# A nanobody against a putative transmembrane protein from Alphaproteobacteria

Target, a putative alphaproteobacterial transmembrane protein: MLSALNTARRSDGQGPLVISESLCRAALSHARDLAGQGLVGHRGTDGSTPAMRAPRTGFDGRVLGEVVARAPDHEVSVLRDWLDQPESRAVLLDPQARQMGVARHVTPDGMGWWVLLVGTGGDQG

Starting nanobody: QVQLVESGGGLVQAGGSLRLSCAASGRLESYTLMGWFRQAPGKEREFVAVVDLGKPLTDYAHSVKGRFTISRDNAKNTVYLQMNSLKPEDTAVYYCAVFVDANDQVFKIYWGQGTQVTVSS

Folding the sequences together gives this model.
């Protein structure tokens, strides 16, 4: 995921992202929450937003955006679909973004629940 | 593109009050949520207060509930944070944030540059 996204960012004239383990943990927690709810969205079952969730896992920067998907386990297809949509593309190609976290949770029916966070000013930024 | 300008920070004695303002470049009705976060030195950025711009709903961090009030003025595209009964623990840089829930798959956050609040004992 990271390498393919950084290729797209370079082609758009943007700087590369680095992985934040804290954002990956926040993404995984939310992916599991979405799977339990059976829907896609940005609110946790506790009413939380991405900016409220990221500090819980130790991310000390600021979250710039979140993209989510419910899709079979093909990360290239998920990234392509996000980059094809103007709103998700704007999150993924944000000029200010420096860190990312991504996770998937696969449910027993084989469905993937994908969450990707971008941020700036964190441990790796 | 959203631009946010915070103001109203400063130095105040414990027990005092401050009112923070955040002027947005767009109409407030165009956003999903608007709110305030704060960050003390060496700590993670933490939630303070939020107002839902589509519903008459507000929410607060437990540590500020009853002391802080978030409000909005749509004519000025501005959100306010009234901070009463301030404590030294409230010392932080306060950041305005605008949240846009573009759809079920995409959530975007715009941040202001921050305003310093210092509460002395």

The site centred on the target strand from Arg62 to Val68, flanked by a loop carrying His42 and Arg43 and by helical stretches around Ala51 and Glu87. The nanobody's third binding loop, CDR3, lay along this strand and formed backbone hydrogen bonds with it, while framework residues covered target Ala51 and Met52.

All structures and binding outcomes here were computed, not measured. Residues are numbered sequentially along each chain, not by an antibody scheme. Each trial altered the baseline, meaning the best design so far.

## Trial 1: Gln105 to Tyr

Gln105 in CDR3 rested against target Val68 and shared a backbone hydrogen bond with it. Replacement by tyrosine was predicted to be harmless but no improvement, and was not kept. Tyr105 preserved both interactions and also reached target Val40. The position probably contributed mainly through its backbone.

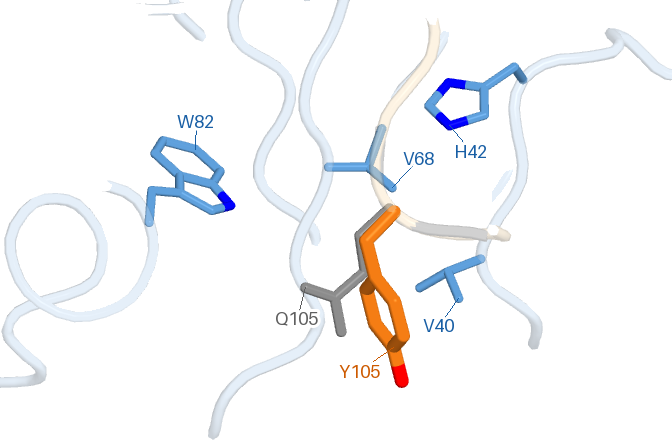
Gln105 to Tyr, with the old side chain gray, the new one orange, and target Val40, His42, Val68 and Trp82 blue. These views use one predicted model apiece and draw its polar contacts as dashes; the discussion ignores those that don't recur across predictions.

## Trial 2: Asp101 to Arg

Asp101 in CDR3 only grazed target His42. With arginine there, predicted affinity was much lower, and the baseline stood. The variant had no reliable modelled pose. A long, positive side chain may have been repelled by nearby target Arg43 or may have disturbed the shape of CDR3.

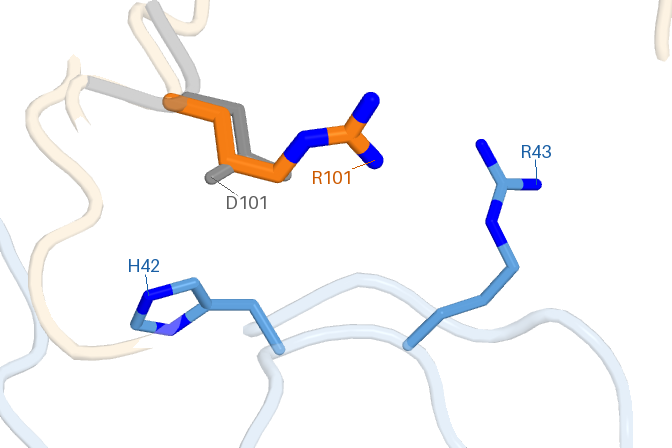
Asp101 to Arg, beside target His42 and Arg43.

## Trial 3: Asp101 to Asn

The same aspartate, at the edge of target His42, was next replaced by asparagine. Predicted affinity was essentially unchanged, and aspartate stayed. Asn101 touched His42 just as lightly. The negative charge therefore seemed dispensable, pointing to arginine's bulk or positive charge as the earlier problem.

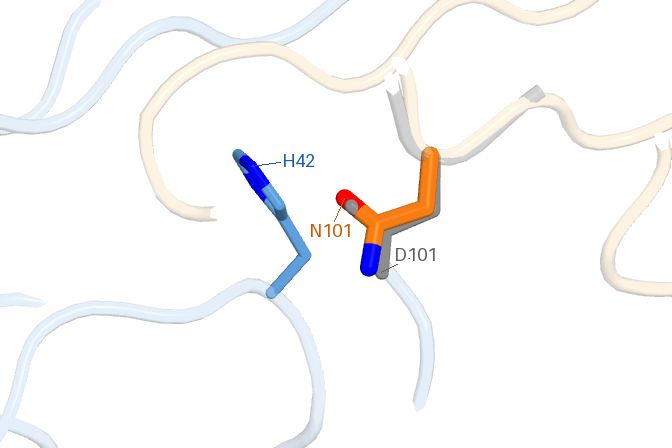
Asp101 to Asn, beside target His42.

## Trial 4: Ile109 to Tyr

Ile109 in CDR3 sat against target Ala51, Val63 and Leu64, its backbone bonded to that of Leu64. Tyrosine was predicted to be harmful and was set aside. No dependable structure emerged, but a large ring with a polar tip plausibly suited this nonpolar patch less well than isoleucine.

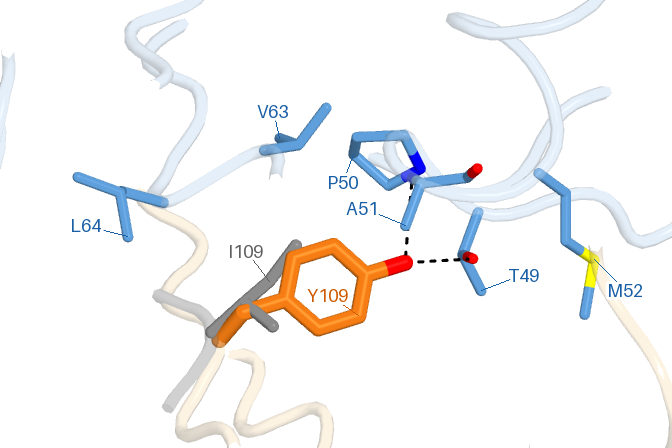
Ile109 to Tyr, among target Pro50, Ala51, Val63 and Leu64.

## Trial 5: Phe99 to Leu

Phe99, near the start of CDR3, leaned on target Ala51. Leucine gave much higher predicted affinity and entered the baseline.

Leu99 only brushed target Thr49 and Ala51. Elsewhere, binder Ala102 lost contact with target Glu87, binder Val106 with target Val67, and binder Phe107 lost its backbone hydrogen bond to target His42. These contacts did not explain the gain, though a smaller side chain may have relieved crowding.

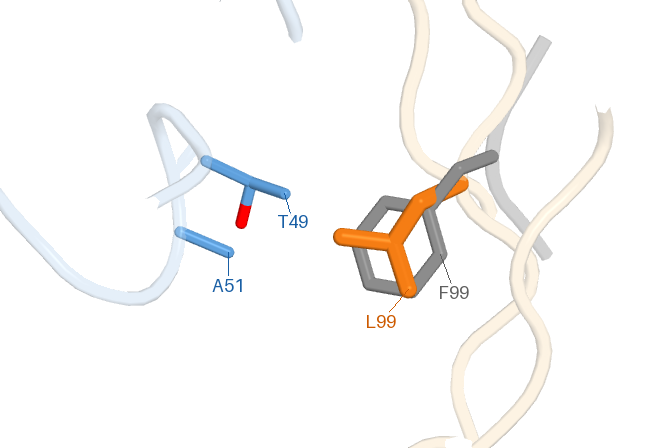
Phe99 to Leu, near target Thr49 and Ala51.

## Trial 6: Leu33 to Val

In the new baseline, Leu33 in CDR1 made glancing contact with target Arg43 and Thr49. Shortening it to valine was predicted to be very harmful, so leucine remained. Val33 still skimmed Arg43 but no longer reached Thr49, a small loss that hardly accounted for so large an effect.

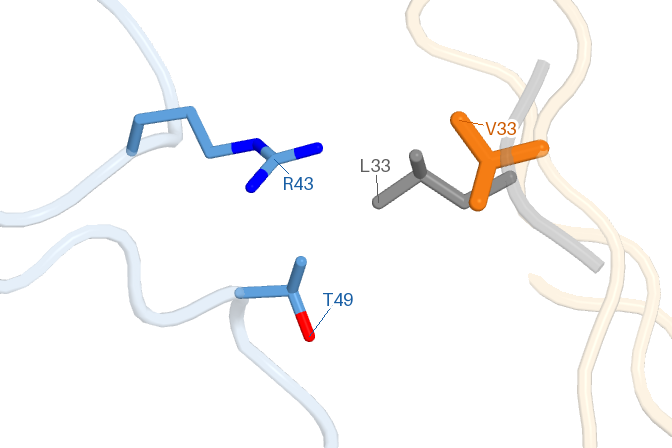
Leu33 to Val, near target Arg43 and Thr49.

## Trial 7: Phe107 to Arg

Phe107 in CDR3 lay against target His42, Thr49 and Pro50, and its backbone paired with target Glu66. Predicted affinity was far lower with arginine, which was discarded. The variant could not be placed with confidence. A long, charged side chain may have been hard to accommodate here, close to target Arg43.

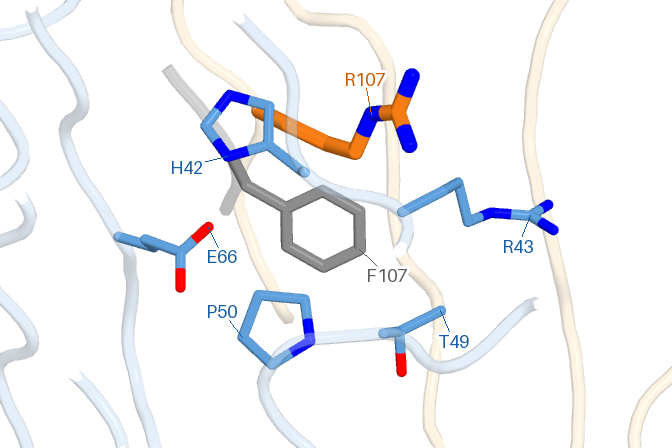
Phe107 to Arg, laid onto the baseline pose, with target His42, Arg43, Thr49, Pro50 and Glu66.

## Trial 8: Lys108 to Glu

In this baseline, Lys108 in CDR3 formed a salt bridge with target Asp94. Reversing its charge with glutamate was predicted to be strongly harmful, and lysine was retained. There was no trustworthy pose, but the replacement probably turned an attraction into repulsion between two carboxylates.

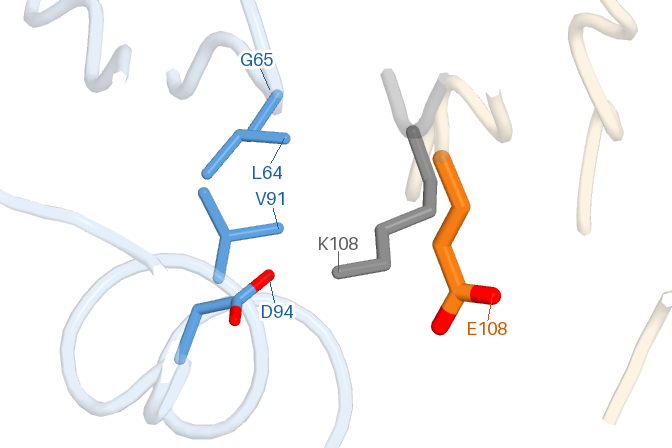
Lys108 to Glu, laid onto the baseline pose, with target Leu64, Gly65, Val91 and Asp94.

## Trial 9: Phe107 to Asn

Asparagine replaced the binder's Phe107 ring, which had touched target His42, Thr49 and Pro50. Predicted affinity was lower, leaving the baseline as it was.

Asn107 kept its contact with His42 and its pairing with target Glu66, and gained a backbone hydrogen bond to His42, but left Thr49 and Pro50. Binder Leu99 settled against Thr49, while binder Asn103 lost its backbone bond to His42. Partly burying a polar amide may have carried a cost.

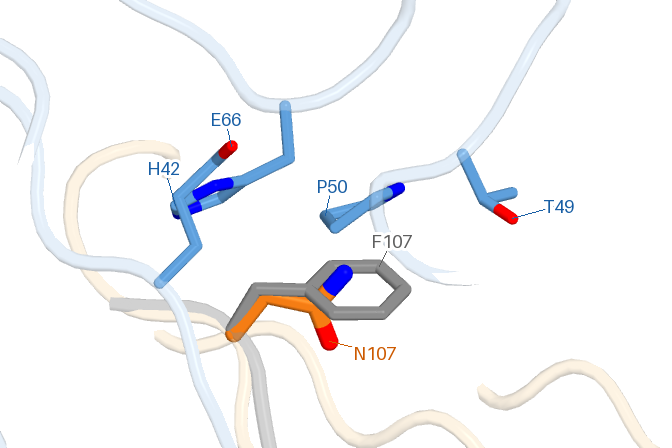
Phe107 to Asn, with target His42, Thr49, Pro50 and Glu66.

## Trial 10: Phe107 to Ala

The same ring, lying on target His42, Thr49 and Pro50, was cut back to alanine's methyl group. This replacement was predicted to be helpful and joined Leu99 in the baseline.

Ala107 made the same contacts as asparagine had, but binder Asn103 kept its bond to His42. Binder Leu99, Ala102 and Val106 gained contact with target Thr49, Glu87 and Val67 respectively, while binder Ile109 left target Ala51. A small, nonpolar side chain probably let the loop seat closely without burying a polar group.

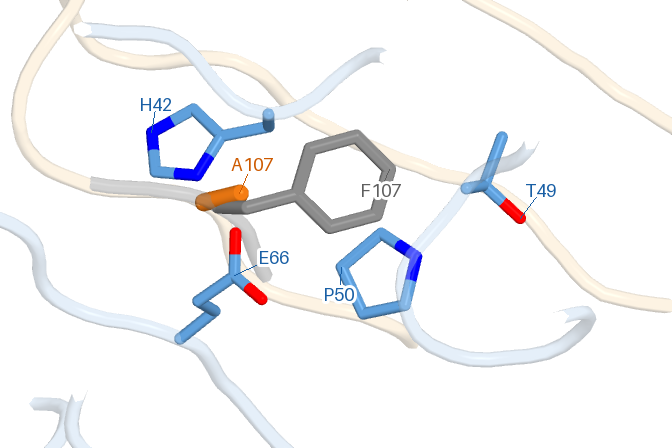
Phe107 to Ala, with target His42, Thr49, Pro50 and Glu66.

## Trial 11: Val106 to Leu

Val106 in CDR3 nestled among target Val67, Glu87 and Ser88, with a backbone hydrogen bond to target His42. Leucine lowered predicted affinity sharply and was not adopted. The complex could not be modelled reliably. Since both residues are nonpolar, leucine's extra length or different branching was the likely cause.

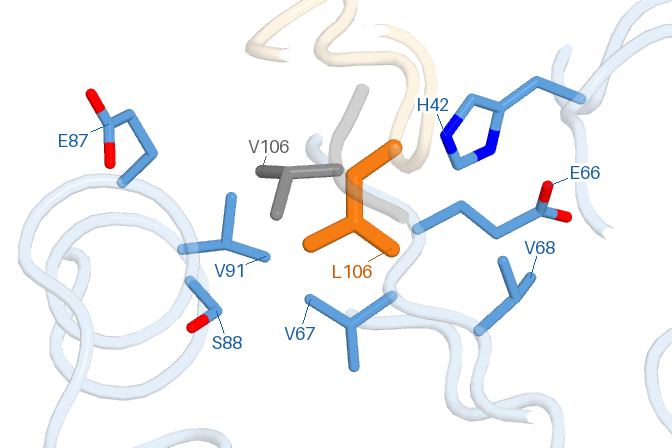
Val106 to Leu, laid onto the baseline pose, with target His42, Val67, Glu87 and Ser88.

## Trial 12: Ala102 to Lys

Ala102 in CDR3 touched target Glu87. Lysine left predicted affinity about where it was, so alanine stayed. Lys102 also touched Glu87, without forming a salt bridge, and binder Leu99 gained contact with target Pro50. The position appeared to have room for a long side chain but little use for its charge.

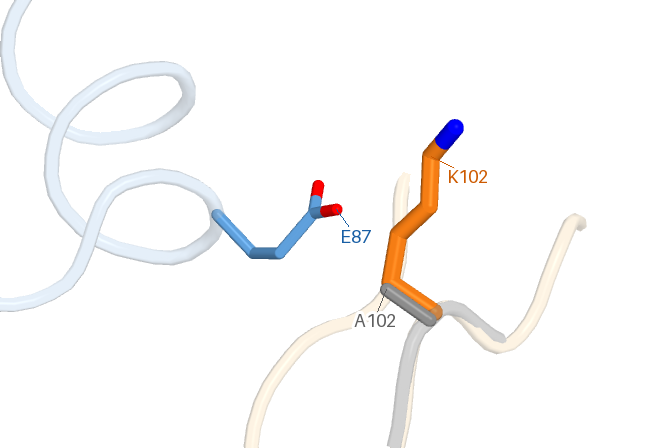
Ala102 to Lys, beside target Glu87.

## Trial 13: Ala107 to Pro

Binder Ala107 rested on target His42 and hydrogen-bonded through its backbone to both His42 and target Glu66. Proline was predicted to be severely harmful and was dropped. No firm pose was found. Proline lacks a backbone amide hydrogen and restricts the chain's shape, so it probably disrupted pairing with the target strand.

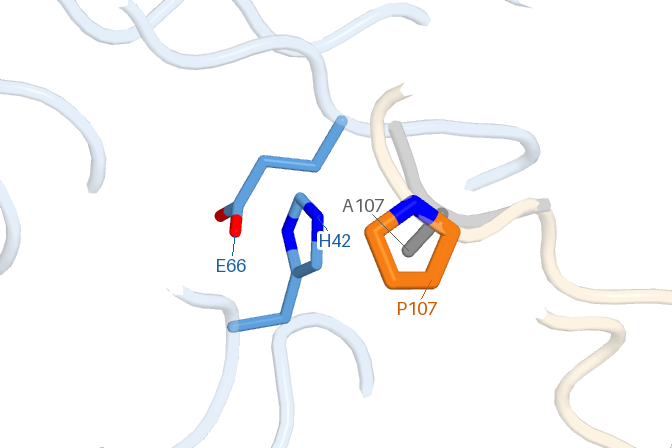
Ala107 to Pro, laid onto the baseline pose, with target His42 and Glu66.

## Trial 14: Val106 to Gln

Glutamine replaced binder Val106, which had sat among target Val67, Glu87 and Ser88. Predicted affinity was much lower, and valine was kept. The binding geometry was uncertain. Like leucine, glutamine is longer than valine, so the two results suggested a tight space, with polarity a possible further penalty.

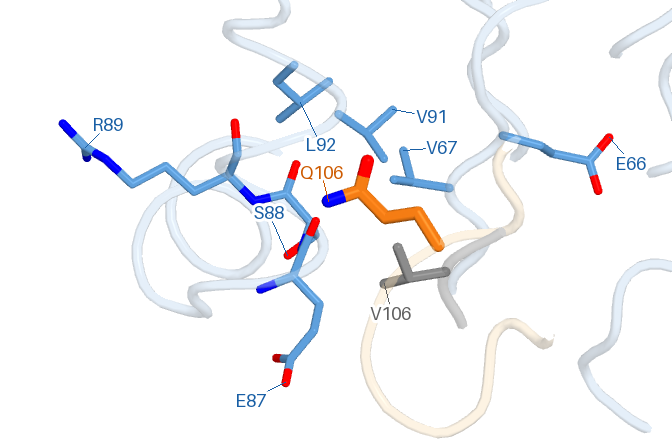
Val106 to Gln, laid onto the baseline pose, with target Val67, Glu87, Ser88 and Val91.

## Trial 15: Leu33 to Val

Leu33 in CDR1, now in full contact with target Arg43 and Thr49, was again replaced by valine. Predicted affinity was higher, and the variant became the baseline. Val33 kept both contacts, which left the gain unexplained. The baseline differed from that of trial 6 only by Phe107 to Ala, so removing that ring may have let the shorter valine reach the target.

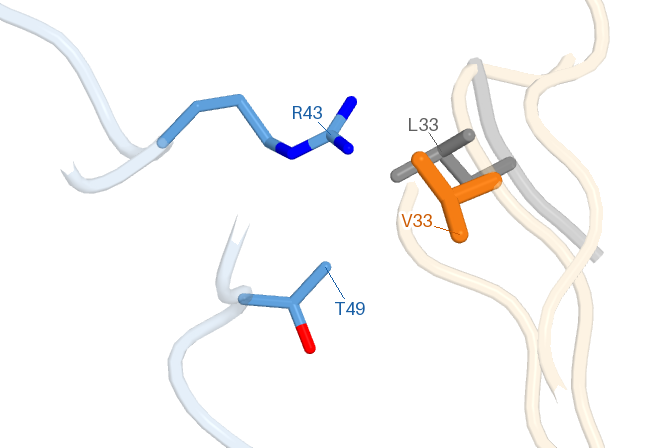
Leu33 to Val, with target Arg43 and Thr49.

## The resulting design

The best design combined Leu33 to Val, Phe99 to Leu and Phe107 to Ala. Its predicted affinity was much higher than that of the starting nanobody, and its interface was modelled with confidence.

Final nanobody: QVQLVESGGGLVQAGGSLRLSCAASGRLESYTVMGWFRQAPGKEREFVAVVDLGKPLTDYAHSVKGRFTISRDNAKNTVYLQMNSLKPEDTAVYYCAVLVDANDQVAKIYWGQGTQVTVSS

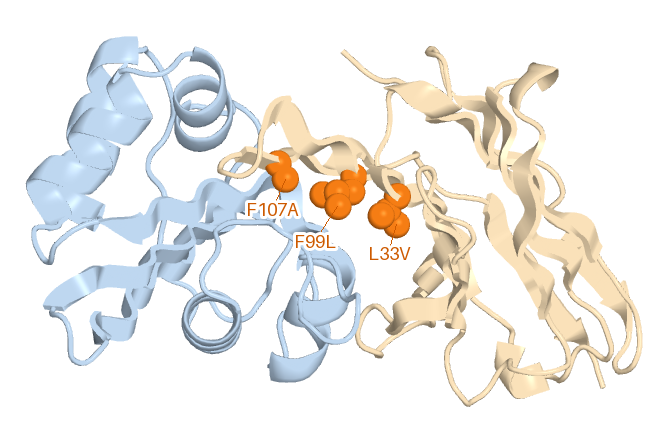
The final complex, with the target pale blue, the nanobody pale orange and the changed side chains as orange spheres.

## What this target wants from a binder

The predictions favored a CDR3 whose backbone at positions 105, 107 and 109 paired with target Val68, Glu66 and Leu64, with further backbone bonds to target His42. Compact, nonpolar binder side chains suited this arrangement: leucine at 99, valine at 106, alanine at 107 and isoleucine at 109. Valine at 33 was favored only once Ala107 was present, and lysine was preferred to glutamate at 108.

In the final model, binder Phe37, Phe47, Val50 and Trp111 covered the patch formed by target Ala51 and Met52, and binder Asp52 formed a salt bridge with target Arg43, though none of these was varied. Binder positions 102 and 105 each tolerated a larger residue without benefit. The predictions argued against longer side chains at 106, tyrosine at 109, arginine at 101, a negative charge at 108, and arginine, asparagine or proline at 107.